# Designing a minibinder against a DnaC-like helicase loader

The target is a DnaC-like helicase loader, or possibly one domain of it: MNRDQIIRLLQVVQAYDNRTIDGITINAWATAAQIARWRPDAAEAAVHAHYATSTAWLMPGHVTERIRLASRQPAPADEVLALEKKPASPERRAELMAQIRKFADRKAMP

The starting binder is a 72-residue protein with three helices: SHPMSIKEFFKMNLKILLKLSKIFKKSKIKQAYIKEAKDLLFIIYEDEEVSDDDKYELISVLISKTIINLYN

Folding the sequences together gives this model.
Amino acid sequence: MNRDQIIRLLQVVQAYDNRTIDGITINAWATAAQIARWRPDAAEAAVHAHYATSTAWLMPGHVTERIRLASRQPAPADEVLALEKKPASPERRAELMAQIRKFADRKAMP
Amino acid sequence: SHPMSIKEFFKMNLKILLKLSKIFKKSKIKQAYIKEAKDLLFIIYEDEEVSDDDKYELISVLISKTIINLYN
């Protein structure tokens, strides 16, 4: 995908989550699209599919996963373990909060 | 009104840590502490198992405690 196609894709994303589009984000998404070889139409369809069924913040990995899932999805009677984005984890949140508390308790001593 | 996006919130807090790094450039101990805060900021922001709402909270707690500890 070229830079204009990435900006257009990010505008579709922005319509859902109101994220800011800046040069750093454009470059990161362009790099991810190049590595994962996104087609523009497939990437846009993945954005819509993601936000139709999820409230999770959209990352390039979600787009790649949905493109790959769509391209290899078998007939309806053949259920393959779908690679879904990990759901929000209360345990992971608690782990990260514990790391912050440990960091804060160490204090910046002179 | 609309909340700041998690991307903009991350960038704002990263800029705060970089500014604190300049303020405390002569303190080796405080430089190391700010570096750890920056590492945690990236870990929280890039975590795929944490919702954006939880990221707002975790980043806010991290940065607030960092500032308090640097000035105490």

The starting site lies along the target's C-terminal helix and the loops flanking it. Target Leu96, Met97, Ile100 and Phe103 form a hydrophobic strip that meets the binder's second and third helices. Target Arg92 and Arg93 at one end, and Arg106 at the other, pair with acidic binder side chains.

All structures and effects here are computed rather than measured, and come from comparing predicted interfaces. Each design is made from, and judged against, the best one so far, called the incumbent.

1. What does E8T+D47Y+E49L do to the starting binder? It is predicted to be damaging. In the loop before the binder's third helix, Asp47 forms a salt bridge with target Arg92, and Glu49 lies against the same arginine. Binder Glu8 has no lasting contact. The new design cannot be placed reliably on the target, but removing negative charges beside an arginine is a plausible cause. The starting binder remains the incumbent.

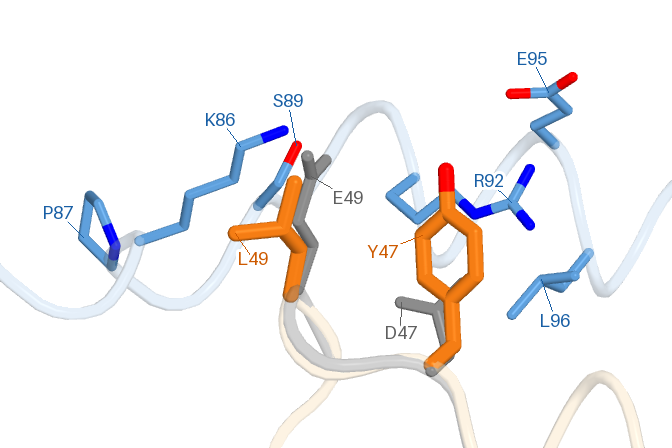
E49L and D47Y near target Ser89, Arg92 and Leu96, overlaid on the earlier pose, with old side chains gray, new ones orange and target residues blue. Each close-up shows one of several predicted models, with close polar atoms joined by dashes; only those that persist from model to model count as bonds in the text.

2. How does I6L+L40M+L62A fare? The predicted effect is negative, and the edits are dropped. Binder Leu40 in the second helix and Leu62 in the third both rest on target Phe103, with Leu62 also reaching target Ile100. Binder Ile6 has no steady partner. No dependable complex emerges, though alanine is probably too short to cover the strip as leucine does.

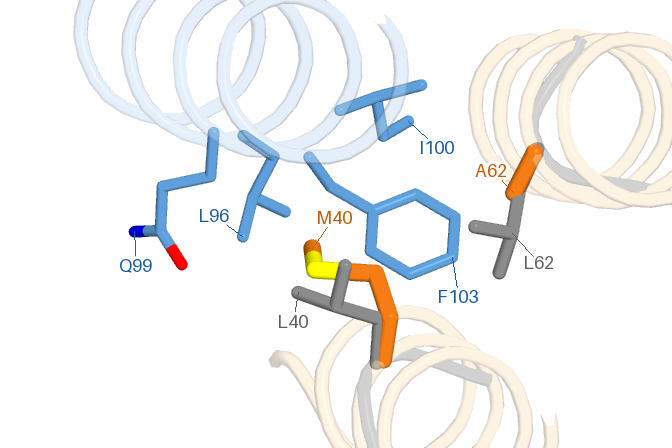
L40M and L62A on the earlier pose, beside target Leu96, Gln99, Ile100 and Phe103.

3. What happens with the aromatic side chains of I29W+E57Y+V61W? They are predicted to be damaging, so the incumbent stays. Binder Ile29 touches target Pro110, while on the third helix Glu57 pairs with target Arg93 and Val61 meets target Met97. The new contacts are uncertain. Tyrosine gives up the charge pairing, and the tryptophans may be too bulky for these spaces.

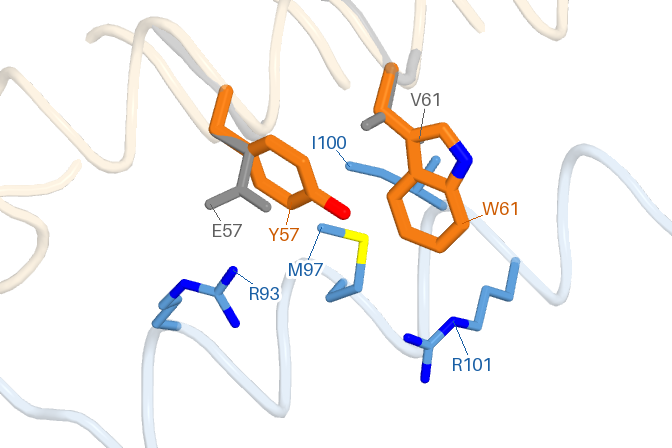
V61W and E57Y on the earlier pose, with target Arg93, Met97, Ile100 and Arg101.

4. Does I6R+Y33F+E48Q change the prediction? It is predicted to be tolerated, with no clear gain, and is not carried forward. Binder Tyr33, in the second helix, hydrogen-bonds to the backbone of target Phe103 and lies against target Phe103, Lys107 and Ala108. Phenylalanine lacks the hydroxyl and keeps only the packing against Phe103. The binder shifts and its Val50 reaches target Arg93 and Leu96, which may compensate. Binder positions 6 and 48 make no steady contact before or after.

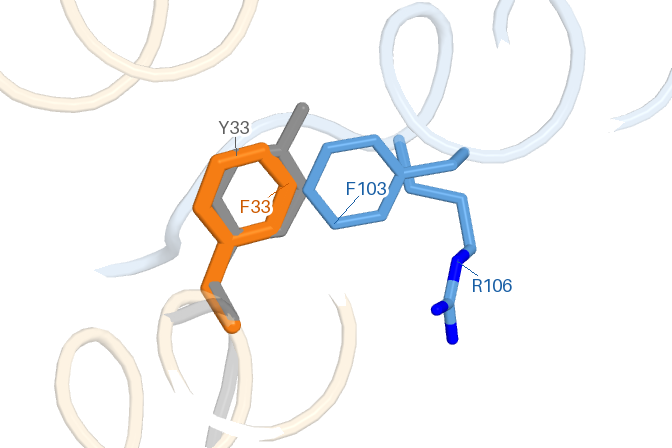
Y33F beside target Phe103 and Arg106, with the old binder overlaid on the new pose.

5. Where does K11D+S51Y+N69D lead? Its predicted effect is strongly negative, and it is set aside. Of these binder residues, only Asn69, late in the third helix, steadily engages the target, hydrogen-bonding to the backbone of target Ala104 and touching target Lys107. The design has no trustworthy placement. Asparagine's side chain can donate a hydrogen bond whereas aspartate's cannot, which could explain the loss.

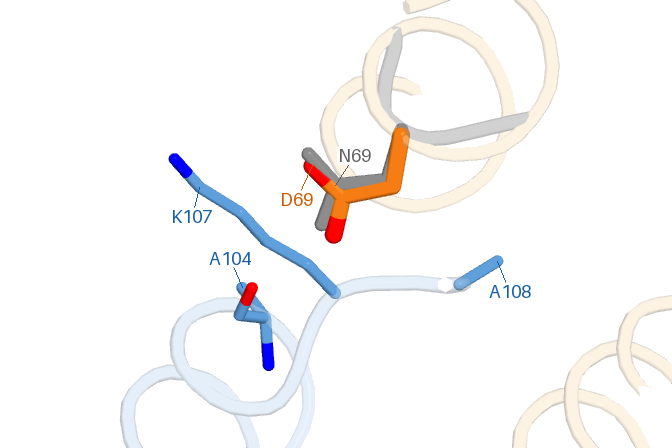
N69D on the earlier pose, near target Ala104, Lys107 and Ala108.

6. What comes of A37F+I43M+D47T? The combination is predicted to be damaging and is discarded. In the binder's second helix, Ala37 sits against target Phe103, and Ile43 only grazes target Arg92 and Leu96. The new arrangement is unresolved, but a ring at position 37 may crowd target Phe103, and threonine cannot reproduce the salt bridge from binder Asp47 to target Arg92.

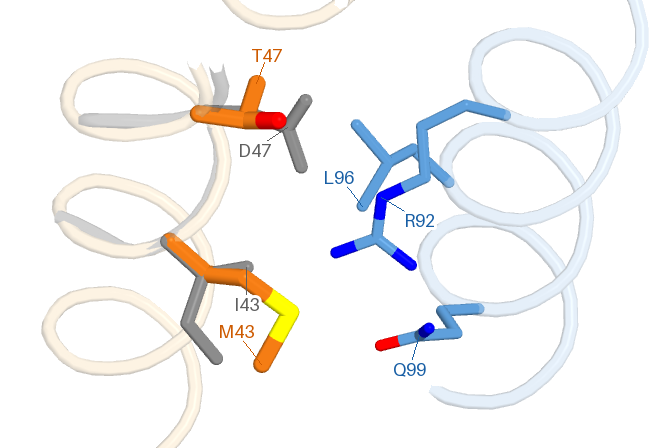
D47T and I43M on the earlier pose, with target Arg92, Leu96 and Gln99.

7. What does P3S+Y71R, an edit near each end of the binder, do? It is predicted to be advantageous and becomes the incumbent. Neither old residue has a steady contact. Binder Arg71 now lies against target Thr20 and Asp22, forms a salt bridge with that aspartate, and hydrogen-bonds to target Thr25 and the Thr20 backbone. A long, positive hydrogen-bond donor suits this polar, acidic patch. Binder Ser3 meets target Arg68, and as the pose shifts, binder His2, Met4 and Glu8 engage target Glu65, Thr64 and Arg68, respectively. The broader interface probably explains the gain, though either edit could be responsible.

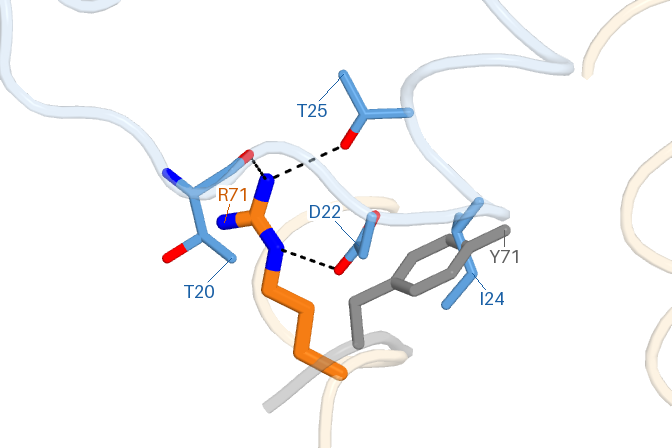
Y71R near target Thr20, Asp22, Ile24 and Thr25, with the old binder overlaid on the new pose.

8. How does the binder's first helix take F9Y+M12F? The pair is predicted to be tolerated, about level with the incumbent, which stays. Binder Tyr9 settles against target Gly61, which Phe9 only brushes. Binder Phe12 keeps methionine's contacts with target Ala32 and Ile35 and adds target Pro60 and Gly61. Elsewhere, binder Ser3 gains contacts, and binder Lys19 replaces Ile16 against target Thr31. Extra contacts evidently need not improve the prediction.

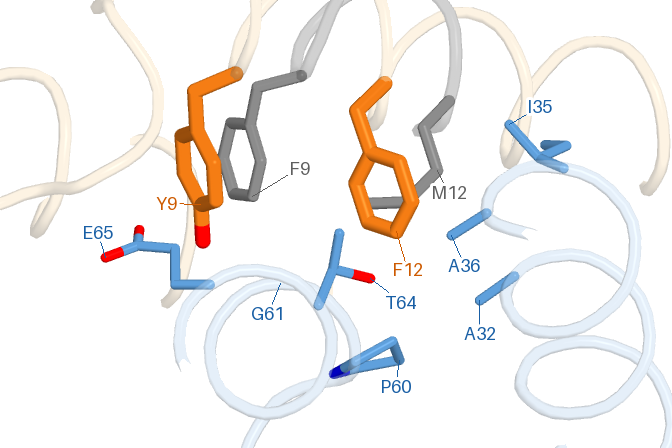
M12F and F9Y among target Ala32, Ile35, Pro60, Gly61 and Glu65.

9. What about F9Y+M12F+N69D? This design is predicted to be severely damaging and is not kept. It yields no reliable complex, yet differs from the tolerated design 8 only by N69D, which isolates that edit as the cause in this setting. The likely reason is that a negative charge replaces a hydrogen-bond donor next to the backbone of target Ala104.

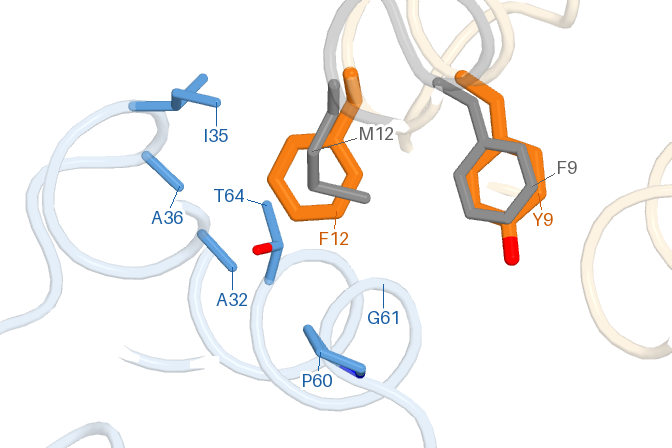
M12F and F9Y with target Ala32, Ile35, Pro60, Gly61 and Thr64.

10. How does F9Y+N69D compare with the incumbent? The predicted effect is again strongly negative, and neither edit is retained. Leaving binder Met12 in place does not restore a dependable pose. Every design containing Asp69 has fared badly, which supports the inference that binder Asn69's bond to target Ala104 matters.

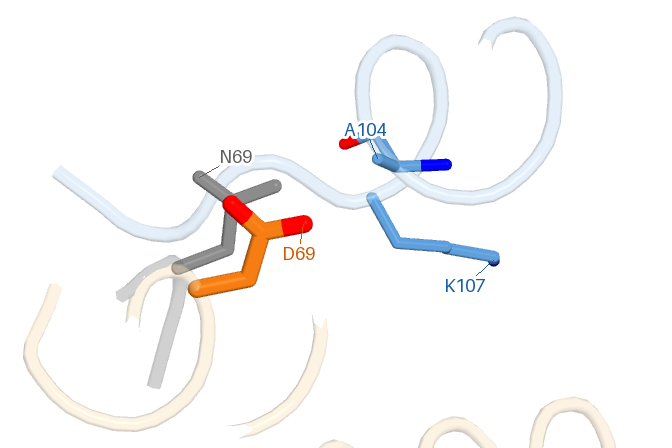
N69D beside target Ala104 and Lys107.

11. What follows from L20F+E36I+V61M? It is predicted to be very damaging, leaving the incumbent unchanged. Binder Glu36, in the second helix, both leans on target Phe103 and pairs with target Arg106. Binder Leu20 skims target Ile24, and binder Val61 meets target Met97. With the new placement uncertain, isoleucine's inability to form a salt bridge is a reasonable suspect, but the other edits may contribute.

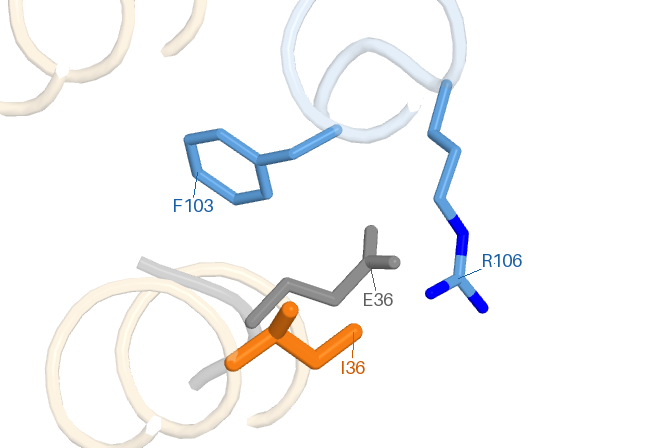
E36I next to target Phe103 and Arg106.

12. What is the effect of M12F+D47E+S60P? The predicted effect is strongly positive, and all three edits enter the incumbent. Binder Phe12 spreads its ring across target Ala32, Ile35, Pro60, Gly61 and Thr64, where methionine reaches just Ala32 and Ile35. Binder Glu47 preserves aspartate's salt bridge to target Arg92 and its contact with target Leu96. In the third helix, binder Pro60 nestles against target Met59 and His62, whereas serine hardly reaches Met59. Proline often disturbs helices, but its compact nonpolar ring may suit this spot. Binder Ser3 and Met4 also gain hydrogen bonds to target Glu65, while binder Ile16 leaves target Thr31. No edit can take sole credit, and M12F brings no gain alongside F9Y in design 8.

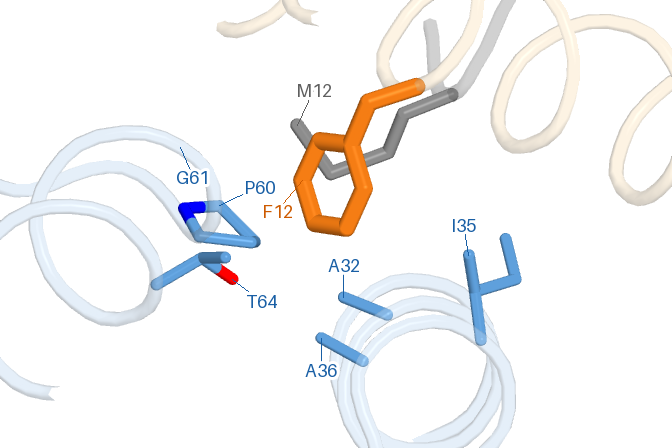
M12F among target Ala32, Ile35, Ala36, Pro60, Gly61 and Thr64.

13. How does F9L+F12V+L70K turn out? It is predicted to be highly damaging and is dropped. In the incumbent, binder Phe9 lies on target Gly61 and Glu65, beside the patch covered by binder Phe12, while binder Leu70 grazes target Ile24. The new contacts cannot be trusted. Smaller side chains probably cover the patch less well, and lysine brings a charge near a nonpolar residue.

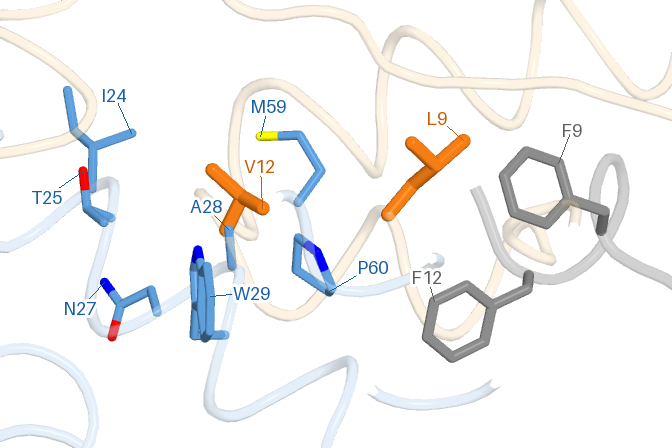
F12V and F9L on the earlier pose, with target Ala28, Trp29, Met59 and Pro60.

14. What does F24W+E36V+E57N bring? A large negative effect is predicted, so the incumbent stands. Binder Phe24, in the first helix, touches target Ile24, and binder Glu36 and Glu57 pair with target Arg106 and Arg93, respectively. No convincing pose results. Losing these acids echoes designs 3 and 11, although the larger tryptophan could also interfere.

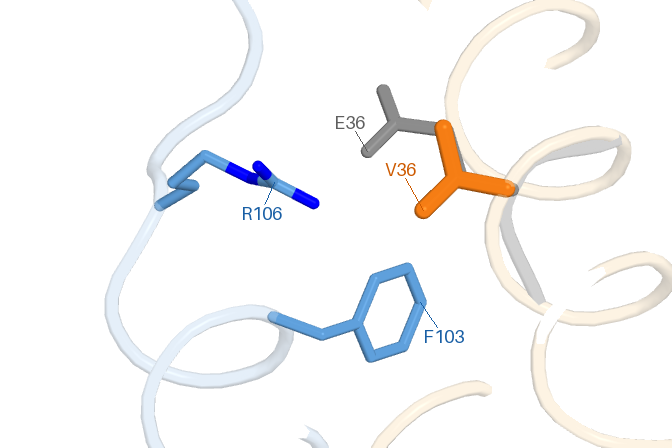
E36V on the earlier pose, beside target Phe103 and Arg106.

15. How does the binder respond to H2N+I29K+E57D? The edits are predicted to be strongly damaging and are not adopted. Binder His2 hydrogen-bonds to target Glu65, which Asn2 scarcely reaches. Binder Ile29 rests on the target's nonpolar Ala108, Met109 and Pro110, whereas charged Lys29 only brushes Met109 and Pro110. Binder Asp57 keeps the salt bridge to target Arg93, but binder Phe9, Ile16 and Arg71 each lose some packing. The damage may reflect loosening in several places at once.

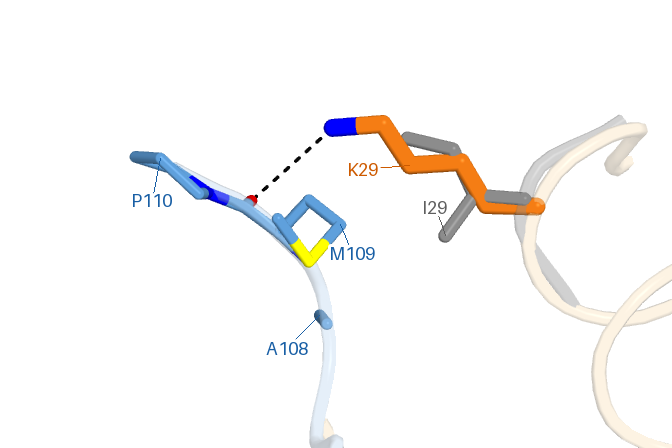
I29K beside target Ala108, Met109 and Pro110.

16. What happens with E47T+R71Y? The predicted effect is strongly negative, and the incumbent is kept. Binder Glu47 pairs with target Arg92, and binder Arg71 with target Asp22. Neither replacement is charged, and the design cannot be positioned with confidence. Losing these salt bridges is a likely explanation, though their shares cannot be separated.

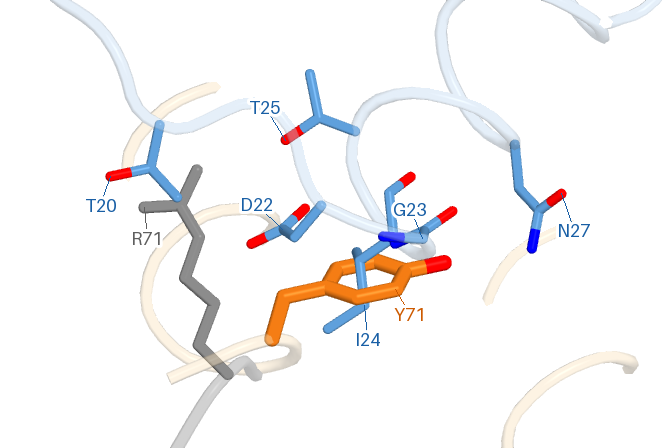
R71Y on the earlier pose, near target Thr20, Asp22, Ile24 and Thr25.

The best overall is design 12, which carries P3S+M12F+D47E+S60P+Y71R and has a confidently modelled interface, predicted to be far better than the starting one: SHSMSIKEFFKFNLKILLKLSKIFKKSKIKQAYIKEAKDLLFIIYEEEEVSDDDKYELIPVLISKTIINLRN

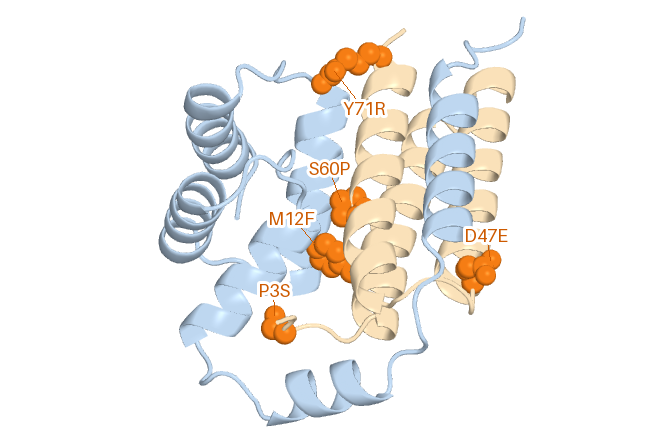
The whole final complex, with the target pale blue, the binder pale orange and side chains that differ from the start shown as orange spheres.

The predictions favor a binder that covers the target's hydrophobic strip with nonpolar side chains, here Leu40, Ile44, Leu58, Val61 and Leu62, with a small Ala37 and either tyrosine or phenylalanine at 33. Around that strip, they favor acids at binder positions 36, 47, 54 and 57 facing the target's arginines, a nonpolar Ile29 against its tail, and Asn69 bonding to its Ala104 backbone.

They also favor reaching beyond the strip, with binder Arg71 at target Asp22, aromatic rings at binder positions 9 and 12 near target Gly61, binder Pro60 at target Met59, and binder His2 and Ser3 at target Glu65. The clearest thing to avoid is aspartate at binder position 69. Neutralizing the interface acids, shrinking binder Phe12 or Leu62, enlarging binder Ala37 or Val61, and putting lysine at position 29 also look unfavorable, although those lessons rest on edits made in combination.